Q: The target is a DUF4829 domain-containing protein from Hymenobacteraceae: MQRFRGLQVAKWGGAVATVGGMLVAACNPFAPALDDVPTDPNKLLGNPVTVRGFFERFRASYQLRDSTLYGQLLDRRFTFTFRDFANNVDRSWNRDVEVNTTYRLFQAARTANLQWTQYLPTSDSAFSDTLAYVERSFSLTIEQRDNQTFAGAGSARLVLVRKNRNDPWRMRSWYDRSEF

The starting nanobody, numbered sequentially rather than by an antibody scheme, is: AVQLQASGGGFVQPGGSLRLSCAASGFTGSLNAMGWFRQAPGKEREFVSAIYLPIGSTYYADSVKGRFTISRDNSKNTVYLQMNSLRAEDTATYYCAASIFRSFLGRGANAFHYWGQGTQVTVSS

Modelled complex:
């Protein structure tokens, strides 16, 4: 009985689907006998070496409700900051609170549908190989396990950091501008 | 669903005190905040006070700072509003509210997802 080399039935579901659904219908120059290509998590979830890939992975962590995946996007010195409009001051919490709060949200949710929509104008003066200021608009719909559904929209102002240009981006801070 | 039961309202003279309670029941594991709003006749519903459940920090509208104190029962999903030095302008229906999202203070009532029935507080001489 011969075993096909490299024959992990390639989980083309994710990767093939991303080829551009245009190619999905037709695009396969079949290389016979090479059906087993290891699925690259960076292609399925987003490659955080790019800013675009960082946001794709952020969305994937919500869609999967995977707080470990979410936590891997956070720098060790991460802060979440929001404006307390009743008292007109900023308030913040650290990485441990952020991960735990997100874990609790994911455990209560049956679905969490996050969509990043636009890149918003921002003071971009500090964009470099190791630092990026990015603001994006989003929508979020959460269906809780008790059948309640909540939807909202807003924007997130993020500071992304990394040690070197080839390292994954990590979120150093999140200033919340959501309408929730 | 989460149900919020508010109680403790009443009639009191200026300078008096009341303590409101709000008990949350049902699917409470996703709550990130509980707090109080009030609405006087002919006025918009306004923020009074809230507590962020994950870190226990407390927040107050300027109009009640130093007079009102929000607290919670560490064992359960109950929050309290101790209202001291009550004034006529504190007369309102007080609503308990809860939110599942992290960022909701200062965004008004739209940031809160669960609401209790109101309890009346009347301050009059």
């Amino acid at each position: 009985m011969q075993r096909f080399r490299g024959l992990q039935v390639a989980k083309w579901g994710g990767a093939v689907a991303t080829v551009g659904g245009m190619l999905v219908a037709a695009c396969n120059p079949f290389a016979p006998a090479l059906d087993d290509v290891p699925t690259d998590p960076n292609k399925l979830l987003g490659n955080p070496v790019t800013v675009r890939g960082f946001f794709e992975r952020f969305r994937a962590s919500y869609q999967l409700r995977d707080s470990t995946l979410y936590g891997q996007l956070l720098d060790r010195r991460f802060t979440f900051t929001f404006r307390d409009f009743a008292n007109n001051v900023d308030r913040s919490w650290n990485r441990d609170v952020e991960v735990n709060t997100t874990y609790r949200l994911f455990q209560a949710a049956r679905t969490a549908n996050l969509q990043w929509t636009q890149y918003l104008p921002t003071s971009d003066s500090a964009f470099s190989d190791t630092l990026a200021y990015v603001e994006r608009s989003f929508s979020l719909t959460i269906e809780q396990r008790d059948n309640q559904t909540f939807a909202g929209a807003g924007s997130a102002r993020l500071v992304l950091v990394r040690k070197n240009r080839n390292d994954p981006w990590r979120m150093r801070s999140w200033y919340d501008r959501s309408e929730f | 669903a989460v149900q919020l039961q508010a109680s403790g309202g009443g009639f009191v003279q200026p300078g008096g005190s009341l303590r409101l309670s709000c008990a949350a029941s049902g699917f409470t594991g996703s709550l990130n905040a509980m707090g109080w709003f009030r609405q006087a006749p002919g006025k918009e519903r306004e923020f009074v006070s809230a507590i962020y459940l994950p870190i226990g920090s407390t927040y107050y509208a300027d109009s009640v700072k130093g007079r009102f104190t929000i607290s919670r029962d560490n064992s359960k999903n109950t929050v309290y509003l101790q209202m001291n030095s009550l004034r006529a302008e504190d007369t309102a229906t007080y609503y308990c509210a809860a939110s599942i999202f992290r960022s909701f203070l200062g965004r008004g009532a739209n940031a809160f997802h669960y609401w209790g029935q109101g309890t009346q507080v009347t301050v009059s001489s």

A: All structures and outcomes here are computed predictions, not measurements.

Q: In the binder, CDR1's F27 rests against target A108, R145 and D146, while CDR3's G106 grazes target F85 and A86. Should I worry about F27Y/G106V?

A: No, predicted binding stays about the same. Y27 keeps target R145 and D146 but loses A108, and V106 finds no lasting contact. Neither mutation is carried forward.

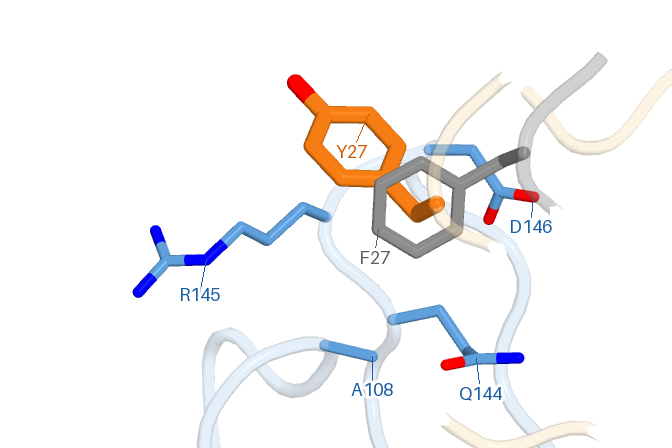
F27Y near target A108, R145 and D146, with the old side chain gray, the new one orange and target residues blue. Each close-up shows one of several predicted models, with close polar atoms joined by dashes; the text counts only contacts that most of the models share.

Q: Binder G106 only brushes target F85 and A86, as binder A111 does target F180. What is the expected effect of G106S/A111K?

A: It is expected to enhance binding, and this mutant becomes the parent sequence. The pose shifts, K111 lies against target F180, and binder I55 reaches target R91. S106 has no steady partner, so the longer lysine is the likelier contributor, though the pair cannot be separated here.

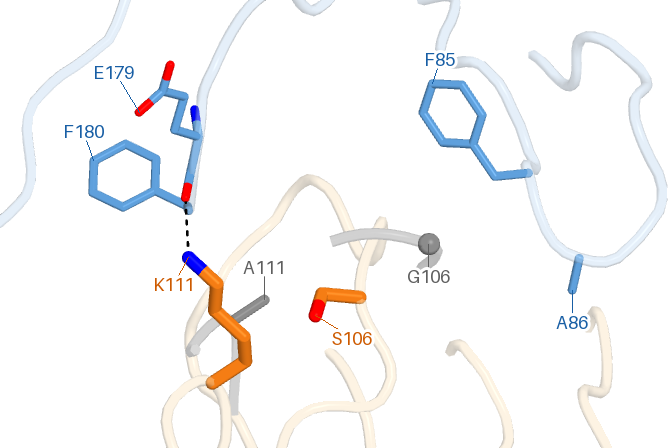
G106S/A111K beside target F85, A86, E179 and F180.

Q: Binder S103, in CDR3, touches and hydrogen-bonds to target D176. Does S103Y damage the interface?

A: Yes, predicted binding suffers. Tyrosine still touches target D176, but the hydrogen bond disappears and the pose moves. Its hydroxyl probably sits too far from the backbone to stand in for serine's.

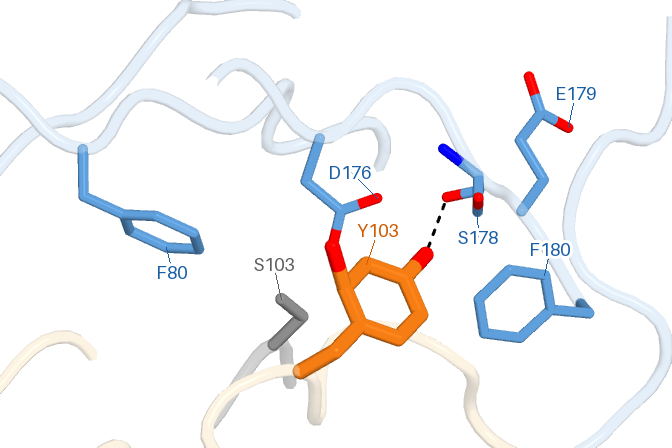
S103Y among target F80, D176 and F180.

Q: Binder G29, in CDR1, hydrogen-bonds through its backbone to target R104. How does G29F alter recognition?

A: Predicted recognition worsens greatly. F29 keeps that bond and meets target Q107, but the pose shifts. Despite new CDR3 contacts, binder Y52, P54 and I55 lose target F82, W93 and R91, respectively. The cost may lie in this loosening of CDR2.

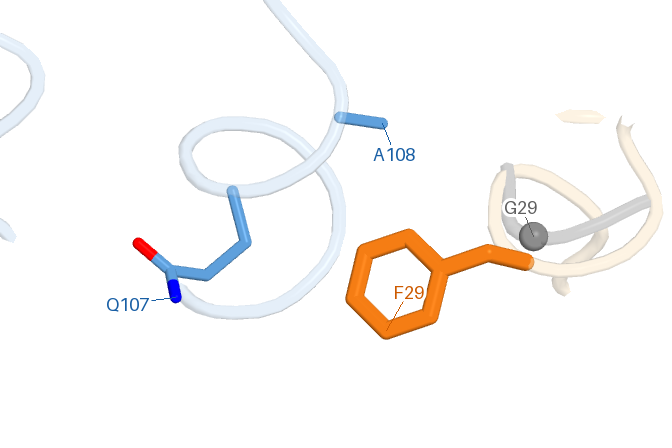
G29F near target Q107 and A108, with the old binder overlaid on the new pose.

Q: Binder Y52, in CDR2, leans on target F82 and W93. Will the target be bound less tightly after Y52N?

A: No, more tightly according to the prediction, so Y52N joins the parent sequence. Asparagine only skims those two rings, so its contacts do not explain the gain. Perhaps a smaller residue lets its neighbours settle better.

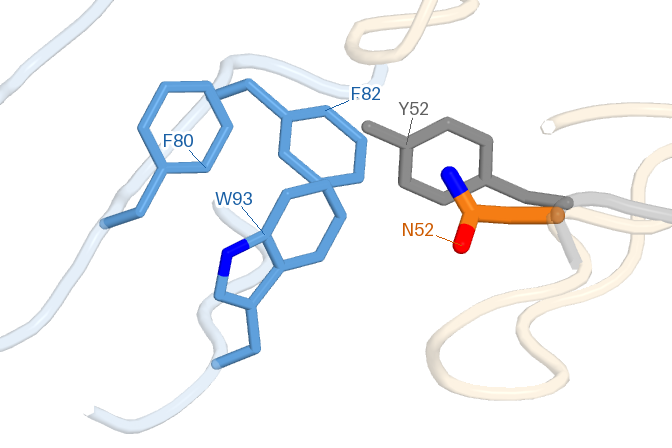
Y52N beside target F80, F82 and W93.

Q: In the binder's CDR3, N110 has no stable partner and H113 sits against target F150. Is N110A/H113D cause for concern?

A: Yes, binding is predicted to worsen. A110 stays unengaged and D113 still meets target F150. Contacts elsewhere come and go, with binder I55 and S103 both leaving target F82. A carboxylate may suit an aromatic neighbour poorly, but this pair does not isolate it.

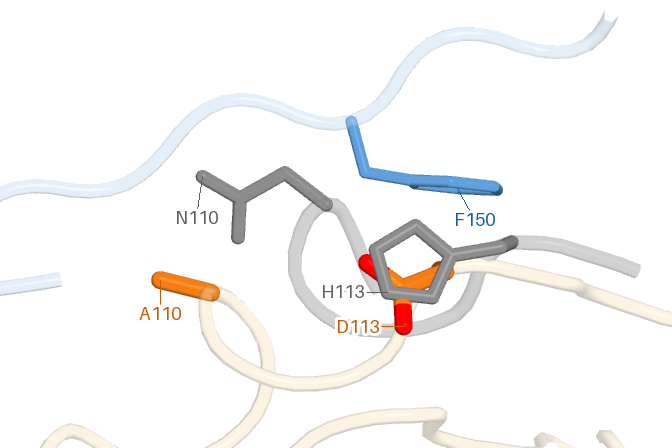
N110A/H113D with target F150.

Q: Binder F27 now touches target R145, and G29's backbone bonds to target R104. What should I expect from F27E/G29F?

A: It is expected to diminish binding. F29 keeps the bond and touches target Y103, R104 and Q107, but E27 lands close to target D146. Repulsion between the two acids plausibly outweighs the added contact.

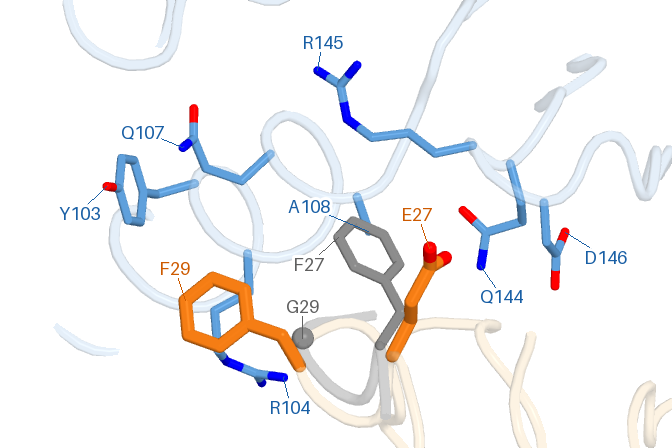
F27E/G29F near target Y103, R104, Q107, R145 and D146.

Q: Binder F27 contacts target R145. In CDR3, binder R102 nestles among target F80, W93 and W174, forms a salt bridge with E98 and bonds backbone to backbone with F180. Does F27W/R102F harm the interface?

A: Yes, predicted binding suffers badly. W27 keeps its neighbour, whereas F102 retains only target F80 and W93. Binder S103 also loses target F82 and its bond to D176. R102F is the likelier culprit, since arginine can both lie against rings and pair with an acid, while phenylalanine does only the former.

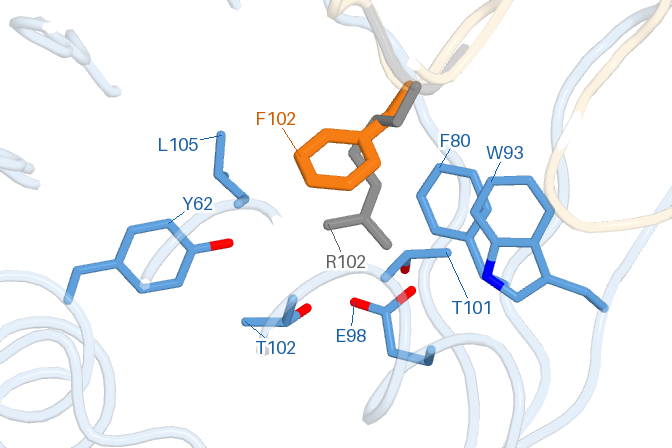
R102F among target Y62, F80, W93 and E98.

Q: With binder H113 resting on target F150, how does H113D alone change recognition?

A: Recognition is predicted to become far worse. D113 stays beside target F150, but the pose shifts, binder R102 loses target W174, and binder S103 loses target F82. Aspartate is costly to strip of water and probably makes a poor substitute for a ring here.

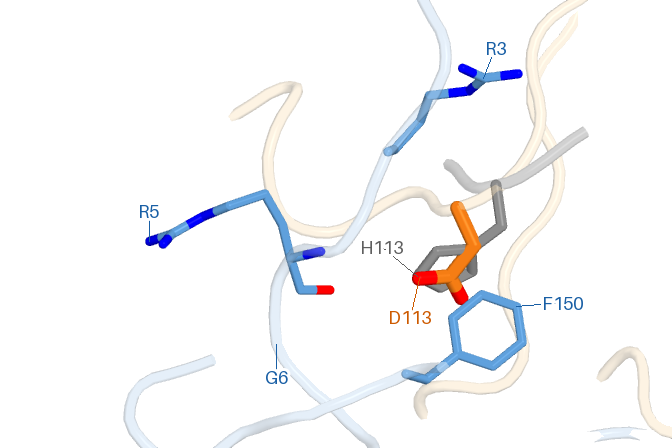
H113D with target R3, R5, G6 and F150.

Q: Binder G29 still makes its backbone bond to target R104. Now that the parent sequence carries N52, does G29F loosen binding?

A: No, modelled binding is about equally tight, and the parent sequence stays. F29 keeps the bond and touches target A108, while binder Y114 gains a hydrogen bond to target Q144. CDR2 loses nothing this time, suggesting that the earlier penalty depends on the surrounding sequence and pose.

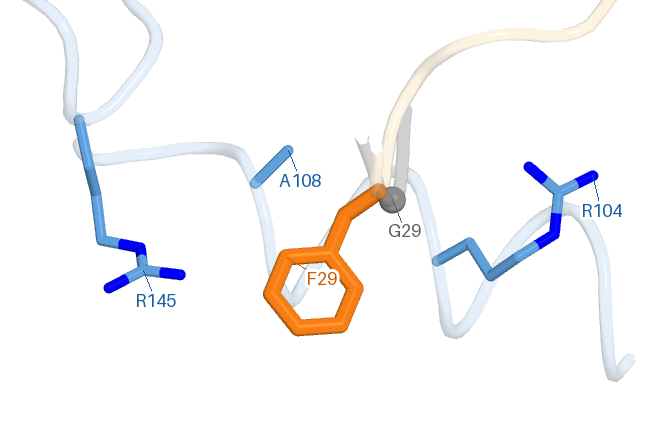
G29F beside target R104, A108 and R145.

Q: Binder K111 now lies against target E179 and forms a salt bridge with it. Should K111S worry me?

A: Yes, binding is predicted to weaken. Serine holds no steady contact, the pose moves, and binder I55 and S103 leave target F82 as binder Y59 meets it. This supports a real contribution from lysine, probably through its reach and charge.

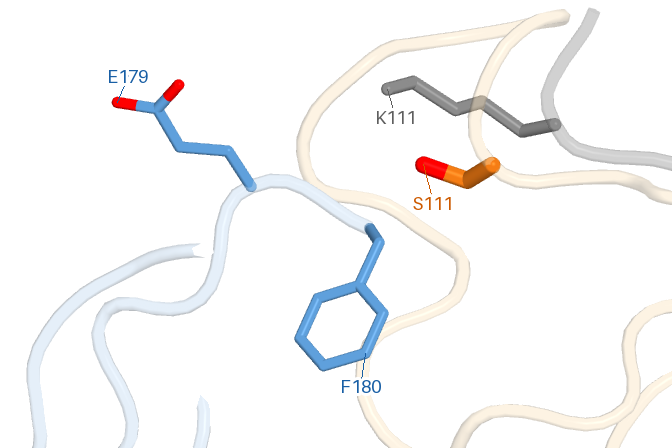
K111S near target E179 and F180.

Q: In the binder's CDR2, P54 touches target W93 and Y59 touches target D84. What is the expected effect of P54A/Y59F?

A: It is expected to diminish binding sharply. Both contacts survive, and F59 adds target A86, so the contacts offer no explanation. Proline's rigidity or tyrosine's hydroxyl may matter, or both.

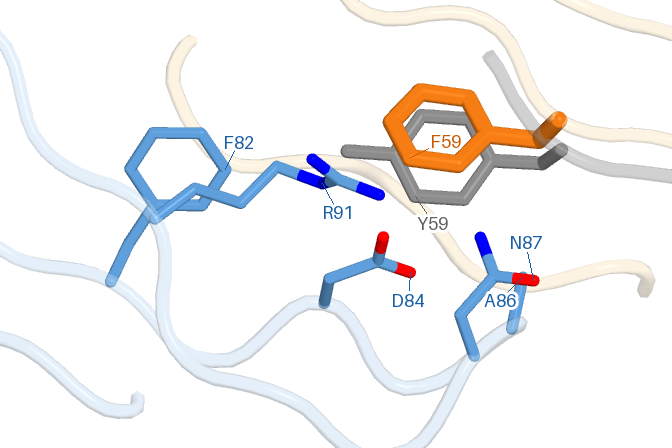
Y59F among target F82, D84, A86 and R91.

Q: Binder S103 touches target F82, hydrogen-bonds to D176 and shares a backbone bond with F180. Does S103F damage the interface?

A: Yes, modelled binding suffers. F103 trades those contacts for target F80 and W174, and binder R102 loses F80, although it and binder K111 gain hydrogen bonds. As with tyrosine, a bulky ring seems unable to replace the small donor facing target D176.

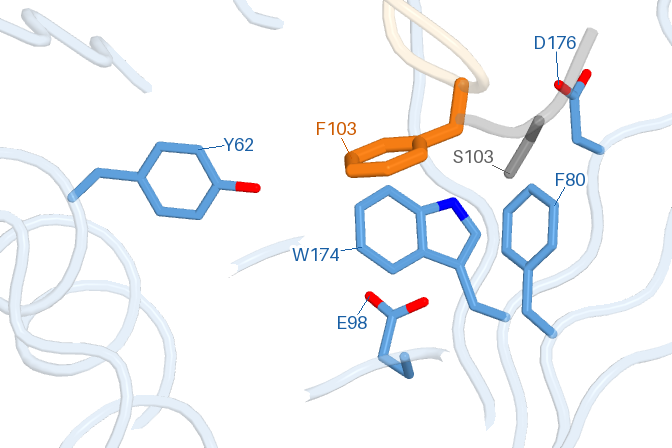
S103F near target F80, W174 and D176, with the old binder overlaid on the new pose.

Q: Binder R102 engages target F80, W93, W174, E98 and F180. In the same loop, Y114 hydrogen-bonds to target D146 and touches Q148 and F150. How does R102M/Y114R affect recognition?

A: Predicted recognition worsens drastically. The binder cannot be placed reliably, so there are no new contacts to describe. Removing a salt bridge and an aromatic contact together may cost two anchors, but their shares are unknown.

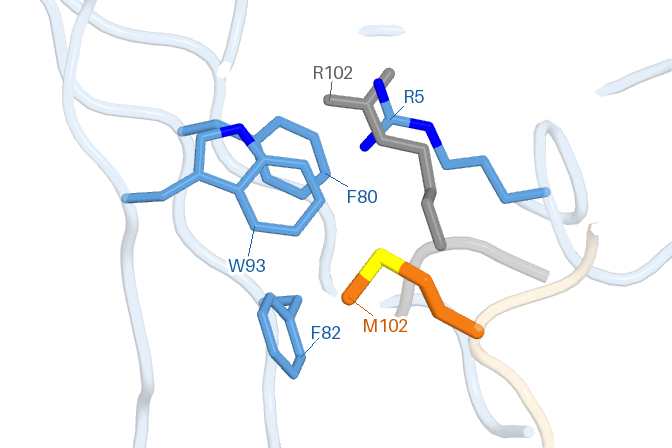
R102M near target F80, F82 and W93, with the old binder overlaid on the new pose.

Q: Binder I55, in CDR2, fits against target F82 and W93. Will the target be held less tightly after I55V?

A: Yes, far less tightly in the prediction. Valine keeps target W93 but exchanges F82 for V97. Binder Y59 replaces S57 at target R91, and binder S103 loses its bond to target D176. Isoleucine's extra carbon may help seat the loop on this aromatic patch.

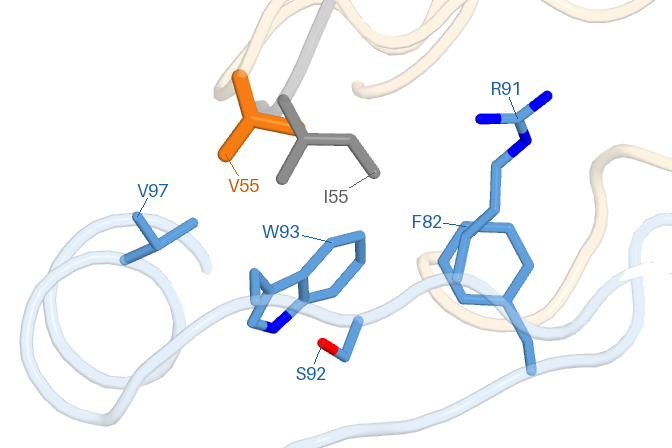
I55V among target F82, R91, W93 and V97.

Q: Binder G29 offers only its backbone bond to target R104, and N110 has no lasting contact. Should I be concerned about G29L/N110A?

A: No, it is predicted to enhance binding, and both mutations enter the parent sequence. L29 keeps the bond and settles against target R104 and Q107, while binder F27 gains target Q144. A110 remains unengaged, so leucine's added surface is the more visible explanation, though neither mutation is tested alone.

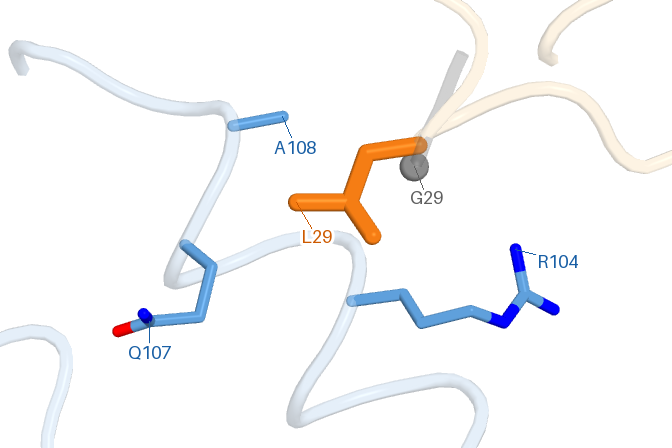
G29L beside target R104, Q107 and A108.

Q: Binder H113 still rests on target F150. What should I expect from H113D in this parent sequence?

A: Binding is again expected to fall steeply. D113 remains against target F150, while binder I55 loses target F82 and binder S103 loses target F80. Gains elsewhere apparently do not compensate, which strengthens the inference that aspartate suits this position poorly.

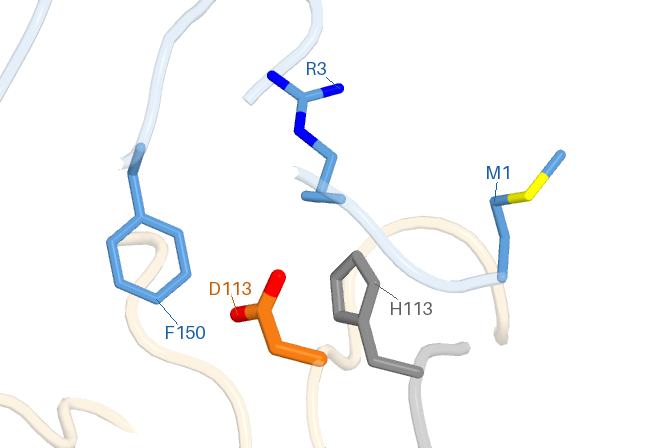
H113D with target M1, R3 and F150.

Q: Binder F27 contacts target A108, Q144, R145 and D146, while L29 bonds to target R104 and touches it and Q107. Does F27E/L29F hurt the interface?

A: Yes, predicted binding suffers severely. F29 keeps leucine's contacts and adds target Y103, but E27 gives up the ring's packing and again approaches target D146. Binder S103 also loses target F80. Charge repulsion is a likely cause, though replacing leucine may contribute.

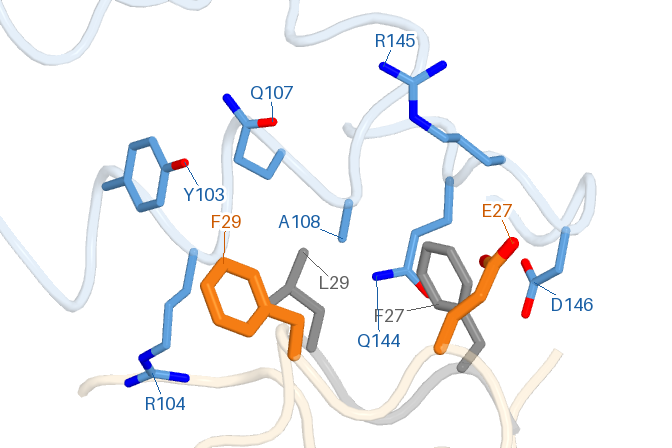
F27E/L29F near target Y103, R104, Q107 and D146.

Q: Which design comes out best overall?

A: The one carrying G29L/Y52N/G106S/N110A/A111K, which is predicted to be far better than the start, with moderate confidence in its interface: AVQLQASGGGFVQPGGSLRLSCAASGFTLSLNAMGWFRQAPGKEREFVSAINLPIGSTYYADSVKGRFTISRDNSKNTVYLQMNSLRAEDTATYYCAASIFRSFLSRGAAKFHYWGQGTQVTVSS

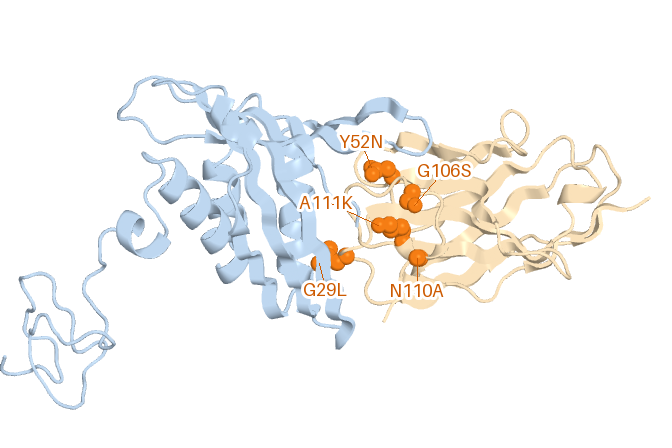
The whole final complex, with the target pale blue, the binder pale orange and side chains that differ from the start as orange spheres.

Q: What does this target want from a binder?

A: In the binder's CDR3, the predictions favor arginine at 102, lying among target F80, W93 and W174 while pairing with E98, and a small hydrogen-bonding serine at 103 for target D176. They also favor lysine at 111, near target E179 and F180, although that contact is not steady in the final model. Binder H113 and I100 cover target F150, binder F101 meets target F180, and binder Y114 bonds to target D146.

In CDR2, they favor isoleucine at 55 against target F82 and W93, asparagine over tyrosine at 52, and keeping binder P54 and Y59 together. In CDR1, they favor an aromatic ring at 27 and leucine at 29, seen only alongside A110, with the loop's backbone bonding to target R104.

The predictions disfavor aspartate at binder position 113, large rings at 103, and shortening I55 to valine or K111 to serine. Paired mutations also argue against an acid at 27 and against replacing R102 with an uncharged hydrophobic residue. Extra contact alone is not enough: phenylalanine at 29 touches more of the target than glycine does, yet never improves predicted binding.